Substitutions in a nanobody against an HK97 gp10 family phage protein

Target, a TACK group protein or possibly one domain of it: MSRLTEVLKLVREILGEHEPIIEVIEHSLRDDREYLNIKMTIERKNAVIMIREYVREGNIVAYGYYFRTAGHEEWWDNRPHHREVPTYPDHEHVDGKIEPLKGRSIEEFLRHLGELLEE

Starting nanobody: QVQLVESGGGLVQAGGSLRLSCAASGSTSGIFAMGWYRQAPGKQREVVATSFSGVPAFYADSVKGRFTISRDNDKNTVDLQMNNLKPEDTADYYCRALQYGEDGGFAEYWGQGTQVTVSS

The two are predicted to dock like this:
Amino acid sequence: MSRLTEVLKLVREILGEHEPIIEVIEHSLRDDREYLNIKMTIERKNAVIMIREYVREGNIVAYGYYFRTAGHEEWWDNRPHHREVPTYPDHEHVDGKIEPLKGRSIEEFLRHLGELLEE
Amino acid sequence: QVQLVESGGGLVQAGGSLRLSCAASGSTSGIFAMGWYRQAPGKQREVVATSFSGVPAFYADSVKGRFTISRDNDKNTVDLQMNNLKPEDTADYYCRALQYGEDGGFAEYWGQGTQVTVSS
């Protein structure tokens, strides 16, 4: 089963009541590698969600999960983006906006979004 | 990989208008959002307006009806038309762009800002 199929199943289970409009921006599956980029919109909430994952040998090696609604924006990823910060790629609050998340799953992200969308 | 250059700031009397412009250059493929943020002295940076591909523009309540964001995807520019300016609009205005990152994440770029001062 592709990771894309697993992700779409989770979206339906967790956010299905919001009836997101789902667009698969990009999906490739070759040998032991899978890449996916999914955009979802929930027009009634002025919300945009993007899910990007790189999968290798069944493991998610890189991810980016994005959420925006009116007045709120956040994203989770496991890659440091700012090499100019010498102190640390992980757990560094001095950098402010981007903090590498330790082991958080798409399931946790989607449940978090479900809570935000009820407000 | 992306550079943002703002222009159009300045001193204006209350009730006046200004137009801010931001041009993105460099490796601009995959930019999916551009917007304007502002920071007044002693305050946190706040969103003013954003243009996100495929959805209506977002405006902060404090500027709705007075400001208009417009984006030119061919030129990778985003403009902010500011009408009926108030002293409360005085701030440094920053352009921001979001781009799909190469490693699954997202890249965020900021301009250096342009100062807007609204005098009464």

The site lay mainly on target strands carrying V48, M50, R52, Y66 and W75. The binder met it through F32 in CDR1, part of CDR2 and much of CDR3. Numbering is sequential along each chain, not an antibody scheme. All structures and binding outcomes here were computed, and none was measured.

Trial 1 made L98N, G101V, G105S and E108S in the starting binder. L98 had touched target Y66 and W75, E108 had touched W75, and both glycine backbones had hydrogen-bonded to target R52. Together, the substitutions were predicted to hurt binding badly. No reliable pose emerged. Lost nonpolar contact or crowding at the glycines could have been responsible.

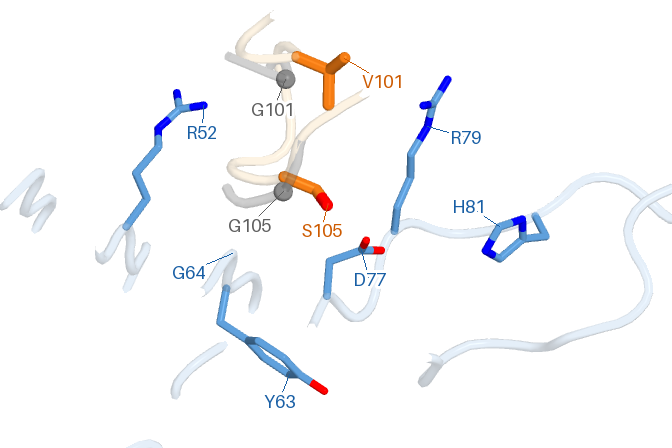
G105S and G101V near target R52, Y63 and G64, with old side chains gray, new ones orange and target residues blue. Here and below, any dashes link polar atoms that lie close in one sampled model; the text follows the consensus of the predictions, so the two can differ.

Trial 2 made F58Y and Y100H. F58 had rested against target A70, and Y100 against target M50 and R52. The predicted association was disfavored relative to the running best. Both new rings kept those partners, and Y58 added target G71. Binder F32 gained target Y66, while binder G104 lost its hydrogen bond to R52. These modest shifts did not clearly explain the decline.

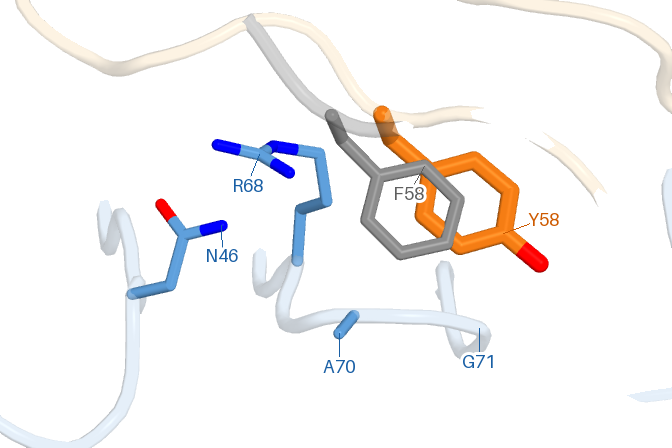
F58Y near target R68, A70 and G71.

Trial 3 made F32Y, P56L, L98R and F106Y. F32 had touched target M50, P56 had no steady partner, and L98 and F106 had shared target Y66 and W75, with F106 also reaching M50, R52, G64 and Y65. The modeled complex was greatly destabilized. Its geometry was uncertain, but a charge and a hydroxyl may have been costly to bury against the target's aromatic rings.

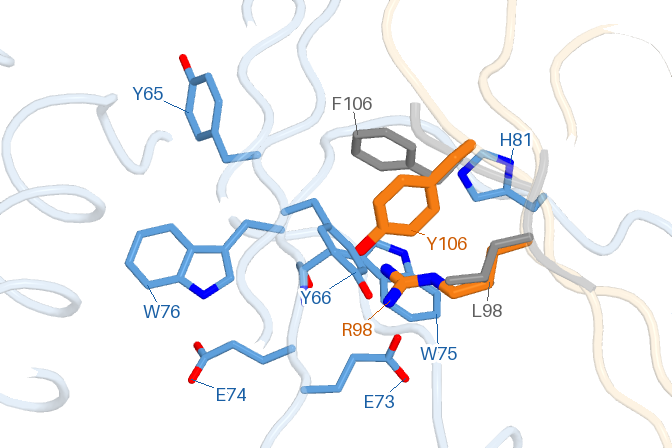
F106Y and L98R, overlaid on the earlier pose, near target Y65, Y66 and W75.

Trial 4 made F52I and S53N. Binder F52 had contacted target V48, M50, Y66 and R68, and the S53 backbone had bonded to target K39. This binder was predicted to bind more strongly and became the running best. I52 kept all but M50, and N53 kept the backbone bond. A compact, branched side chain may have fitted better than the ring, though neither substitution was tested alone.

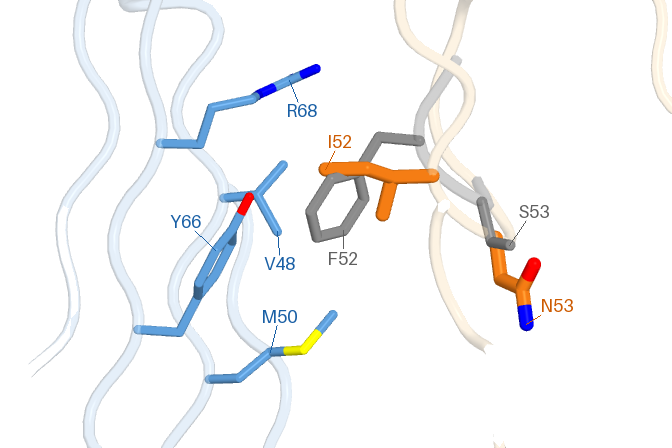
F52I and S53N near target V48, M50, Y66 and R68.

Trial 5 made N53L, Y100L, G105L and F106I. The N53 and G105 backbones had bonded to target K39 and R52, respectively, and Y100 had touched target M50 and R52. F106 had lain across the target's Y66 and W75 patch, its backbone bonded to R79. The set sharply hurt predicted binding. No dependable pose was found. Position 105 may have lacked room for leucine, and isoleucine may have poorly replaced the flat ring at 106.

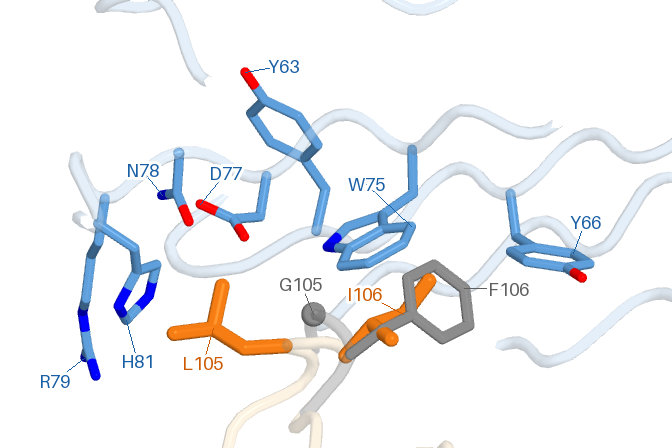
F106I and G105L near target Y66, W75, D77 and R79.

Trial 6 made I52A, Y100L, G104E and G105W. I52 had touched target V48, Y66 and R68, Y100 had touched M50 and R52, and the glycines had bonded to target G64 and R52, respectively. The computed association was strongly disfavored. The binder could not be placed with confidence. Alanine probably covered less nonpolar surface, while large side chains could have crowded a loop that bound through its backbone.

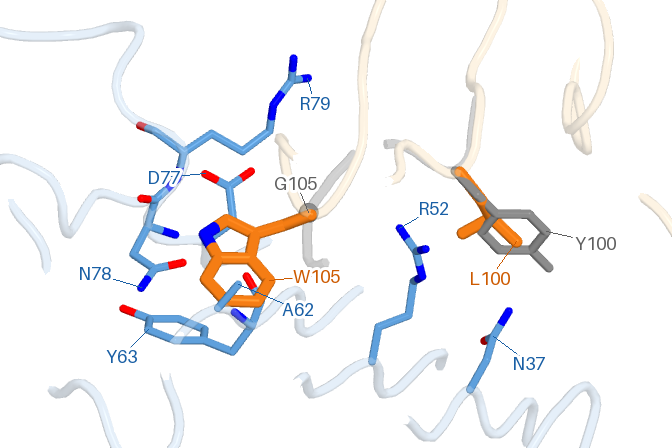
G105W and Y100L, overlaid on the earlier pose, near target R52, Y63 and D77.

Trial 7 made F58G, L98F, Y100I and E102L. F58 had met target A70, L98 the Y66 and W75 rings, and Y100 M50 and R52, while the E102 backbone had bonded to target Y54. When modeled, the complex was severely destabilized. With no trustworthy pose, the loss of the ring at 58 and the extra bulk at 98 remained only suspects.

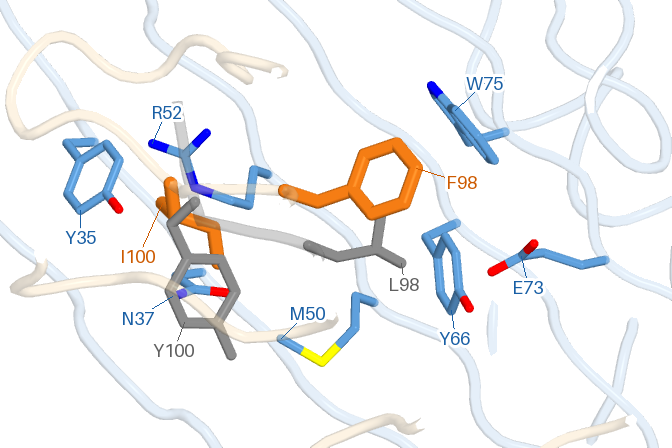
Y100I and L98F near target M50, R52, Y66 and W75.

Trial 8 made G105K and F106Y. The G105 backbone had bonded to target R52, and F106 had spanned target R52, G64 to Y66, and W75. This binder was expected to bind far more weakly, and its placement was unresolved. Lysine would have brought bulk and positive charge near the target's arginines, although the tyrosine hydroxyl could also have been at fault.

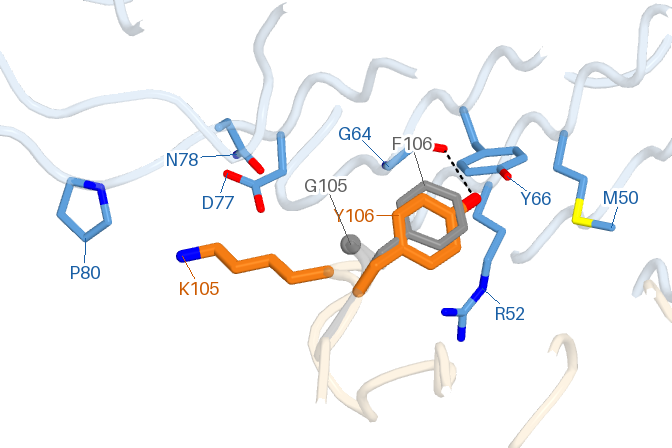
F106Y and G105K near target R52, G64, Y66 and D77.

Trial 9 made A57P, Y100L, G101L and G104A. A57 had no steady partner, Y100 had touched target M50 and R52, and the G101 and G104 backbones had bonded to target R52 and G64, respectively. The substitutions helped predicted binding and were carried forward. P57 grazed target N46, L100 touched only R52, and L101 kept its backbone bond. A104 bonded to R52 instead of G64 and nestled against target R52, Y54, A62 and Y63. Binder F32 gained target Y66, and F106 exchanged R52 for D77. The new methyl at 104 plausibly filled a small hollow, but its contribution was not isolated. Y100L had also appeared in trials 5 and 6, so leucine there was evidently tolerable in the right company.

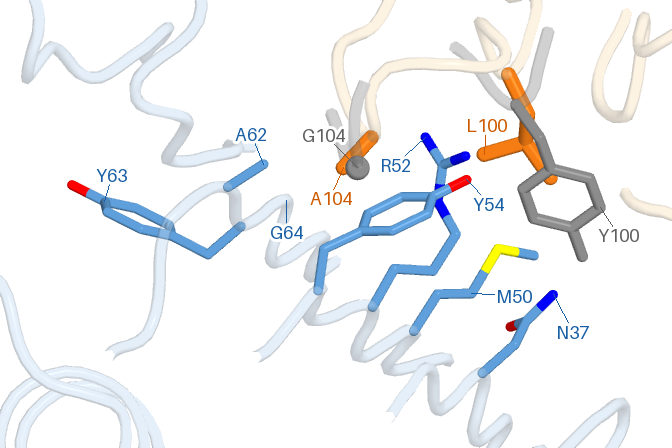
G104A and Y100L near target R52, Y54, A62 and Y63.

Trial 10 made F32L, E102D and A107G. F32 had touched target M50 and Y66, the E102 backbone had bonded to target Y54, and A107 had no steady partner. The predicted association was favored, making this the running best. L32 kept only Y66, D102 kept the bond, G107 remained free of steady contact, and binder F106 lost target Y65. The contacts did not explain the gain; smaller residues may have let the loops settle more easily.

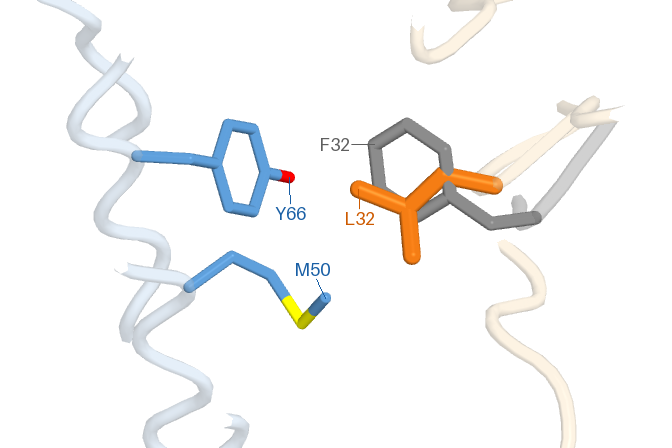
F32L near target M50 and Y66.

Trial 11 made L32Y, V55Q and E108T. These binder residues had touched target Y66, V48 and W75, respectively. The modeled complex was markedly destabilized. The pose shifted, and Y32 met M50 instead of Y66, while Q55 and T108 kept their partners. Binder R96 gained target W75, but binder D103 lost its salt bridge to target R79. That loss may have contributed, as may a polar glutamine against nonpolar V48.

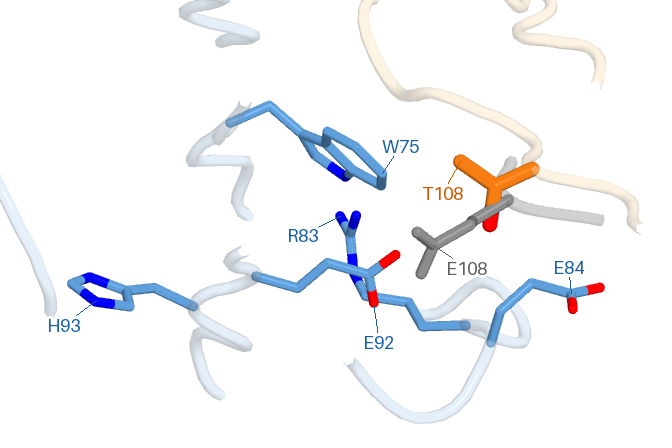
E108T near target W75, R83 and H93.

Trial 12 made I52Y, L98E, D103W and Y109N. I52 had touched target V48 and Y66, L98 had touched Y66 and W75, D103 had paired with target R79, and Y109 had no steady partner. This binder was predicted to bind much more weakly. No credible pose resulted. Removing the salt bridge and placing an acid against aromatic rings were both plausible costs.

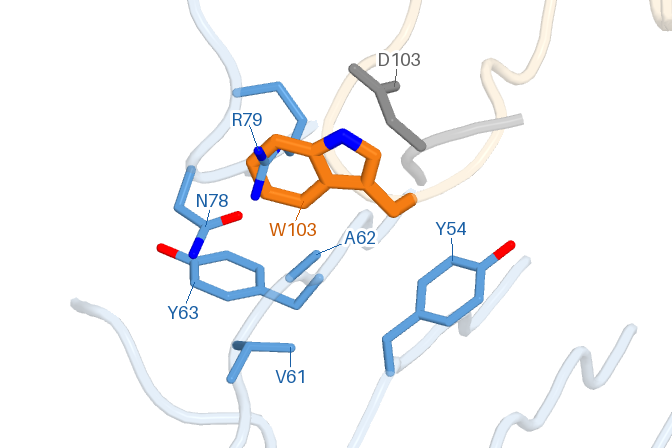
D103W, overlaid on the earlier pose, near target Y54, Y63 and R79.

Trial 13 made R96Y and G107L. R96 had formed a salt bridge with target E73, and G107 had no steady contact. The pair badly hurt computed binding, leaving the pose undetermined. Tyrosine could not supply the positive charge, and leucine may have disturbed the loop beside binder F106.

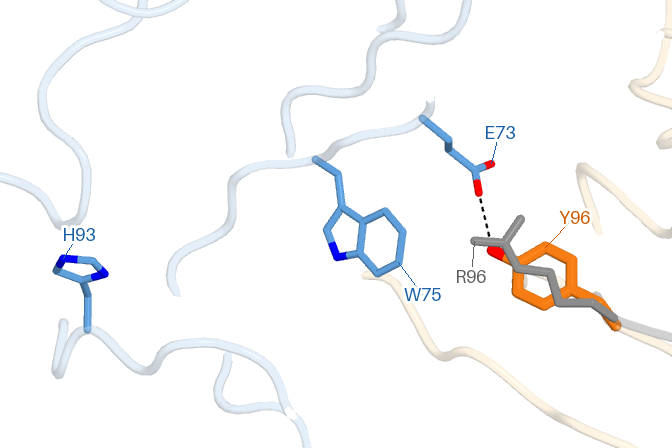
R96Y near target E73, W75 and H93.

Trial 14 made L98Y and D103G. L98 had sat against target Y66 and W75, and D103 had paired with target R79. The predicted association was heavily disfavored. No arrangement could be trusted, but glycine necessarily gave up the charge pair, and tyrosine may have been too large at 98.

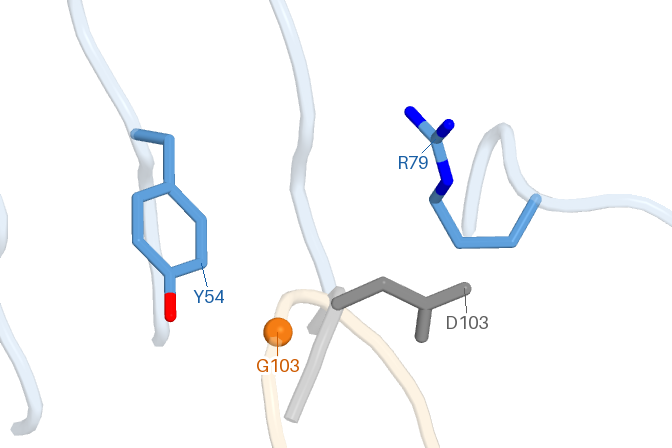
D103G, overlaid on the earlier pose, near target Y54 and R79.

Trial 15 made L98N, D102P, D103G and A104P. L98 had touched target Y66 and W75, and D102, D103 and A104 had engaged target Y54, R79 and R52, respectively. The modeled complex was greatly destabilized and had no well-defined pose. The prolines may have distorted CDR3, compounding the loss of the leucine and the salt bridge.

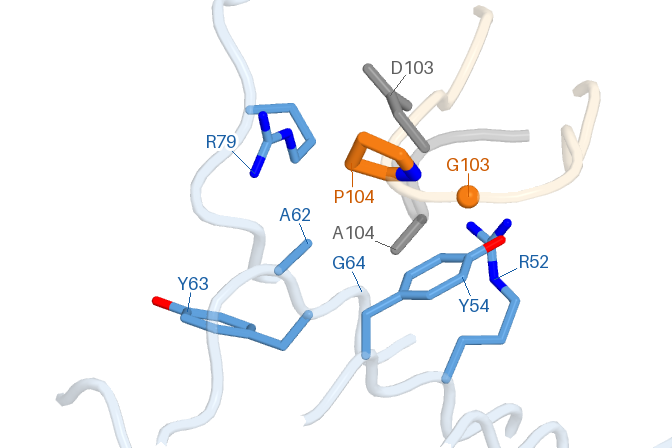
A104P and D103G, overlaid on the earlier pose, near target R52, Y54 and R79.

Trial 16 made L32F, L100Y, A104P and E108S. L32 had touched target Y66, L100 R52, and E108 W75, while A104 had bonded to target R52 beside Y54, A62 and Y63. This binder was expected to bind far more weakly. F32 met M50 rather than Y66, Y100 added M50, and S108 kept W75. P104 stayed in the hollow and also touched target R52 and E53, but its backbone bonded to G64 instead of R52. Binder F106 traded target D77 for R52. Broader contact was not enough, perhaps because proline constrained the loop.

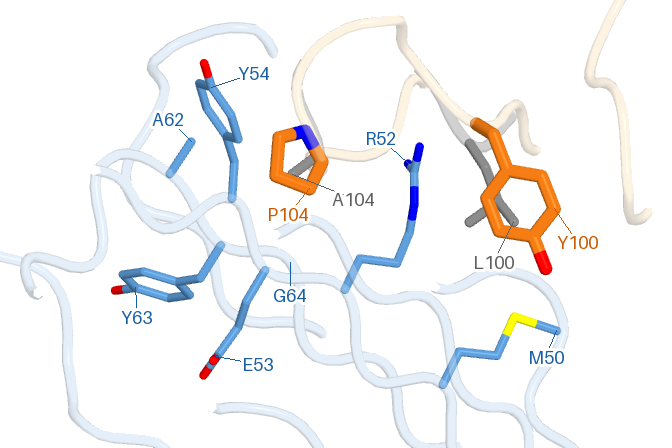
A104P and L100Y near target M50, R52, Y54 and G64.

The best design overall came from trial 10 and carried F32L, F52I, S53N, A57P, Y100L, G101L, E102D, G104A and A107G. Its modeled interface was confident, and its predicted binding was far better than the start's.

Final nanobody: QVQLVESGGGLVQAGGSLRLSCAASGSTSGILAMGWYRQAPGKQREVVATSINGVPPFYADSVKGRFTISRDNDKNTVDLQMNNLKPEDTADYYCRALQLLDDAGFGEYWGQGTQVTVSS

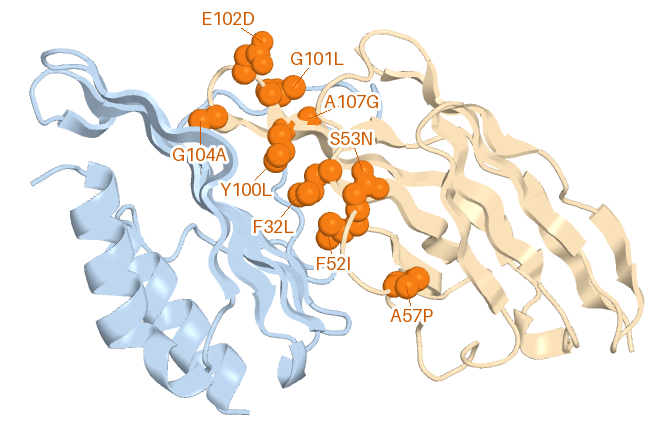
The final complex, with the target pale blue, the binder pale orange and side chains that differ from the start as orange spheres.

The predictions favored a binder whose CDR3 backbone hydrogen-bonded to target R52 from positions 101, 104 and 105, and to target Y54 from 102, with alanine at 104 and glycine at 105. They favored nonpolar cover for target Y66 and W75 from binder L98 and F106, flanked by salt bridges from binder R96 to target E73 and binder D103 to target R79. Moderate aliphatic side chains suited binder positions 32, 52, 55 and 100. In CDR2, F58 covered target A70 and G71, while T50 and the N53 backbone bonded to target R68 and K39, respectively.

The predictions disfavored designs that replaced L98, G105 or F106, removed either salt bridge, or put proline at 104. Because substitutions always came in groups, these preferences were inferences rather than isolated effects.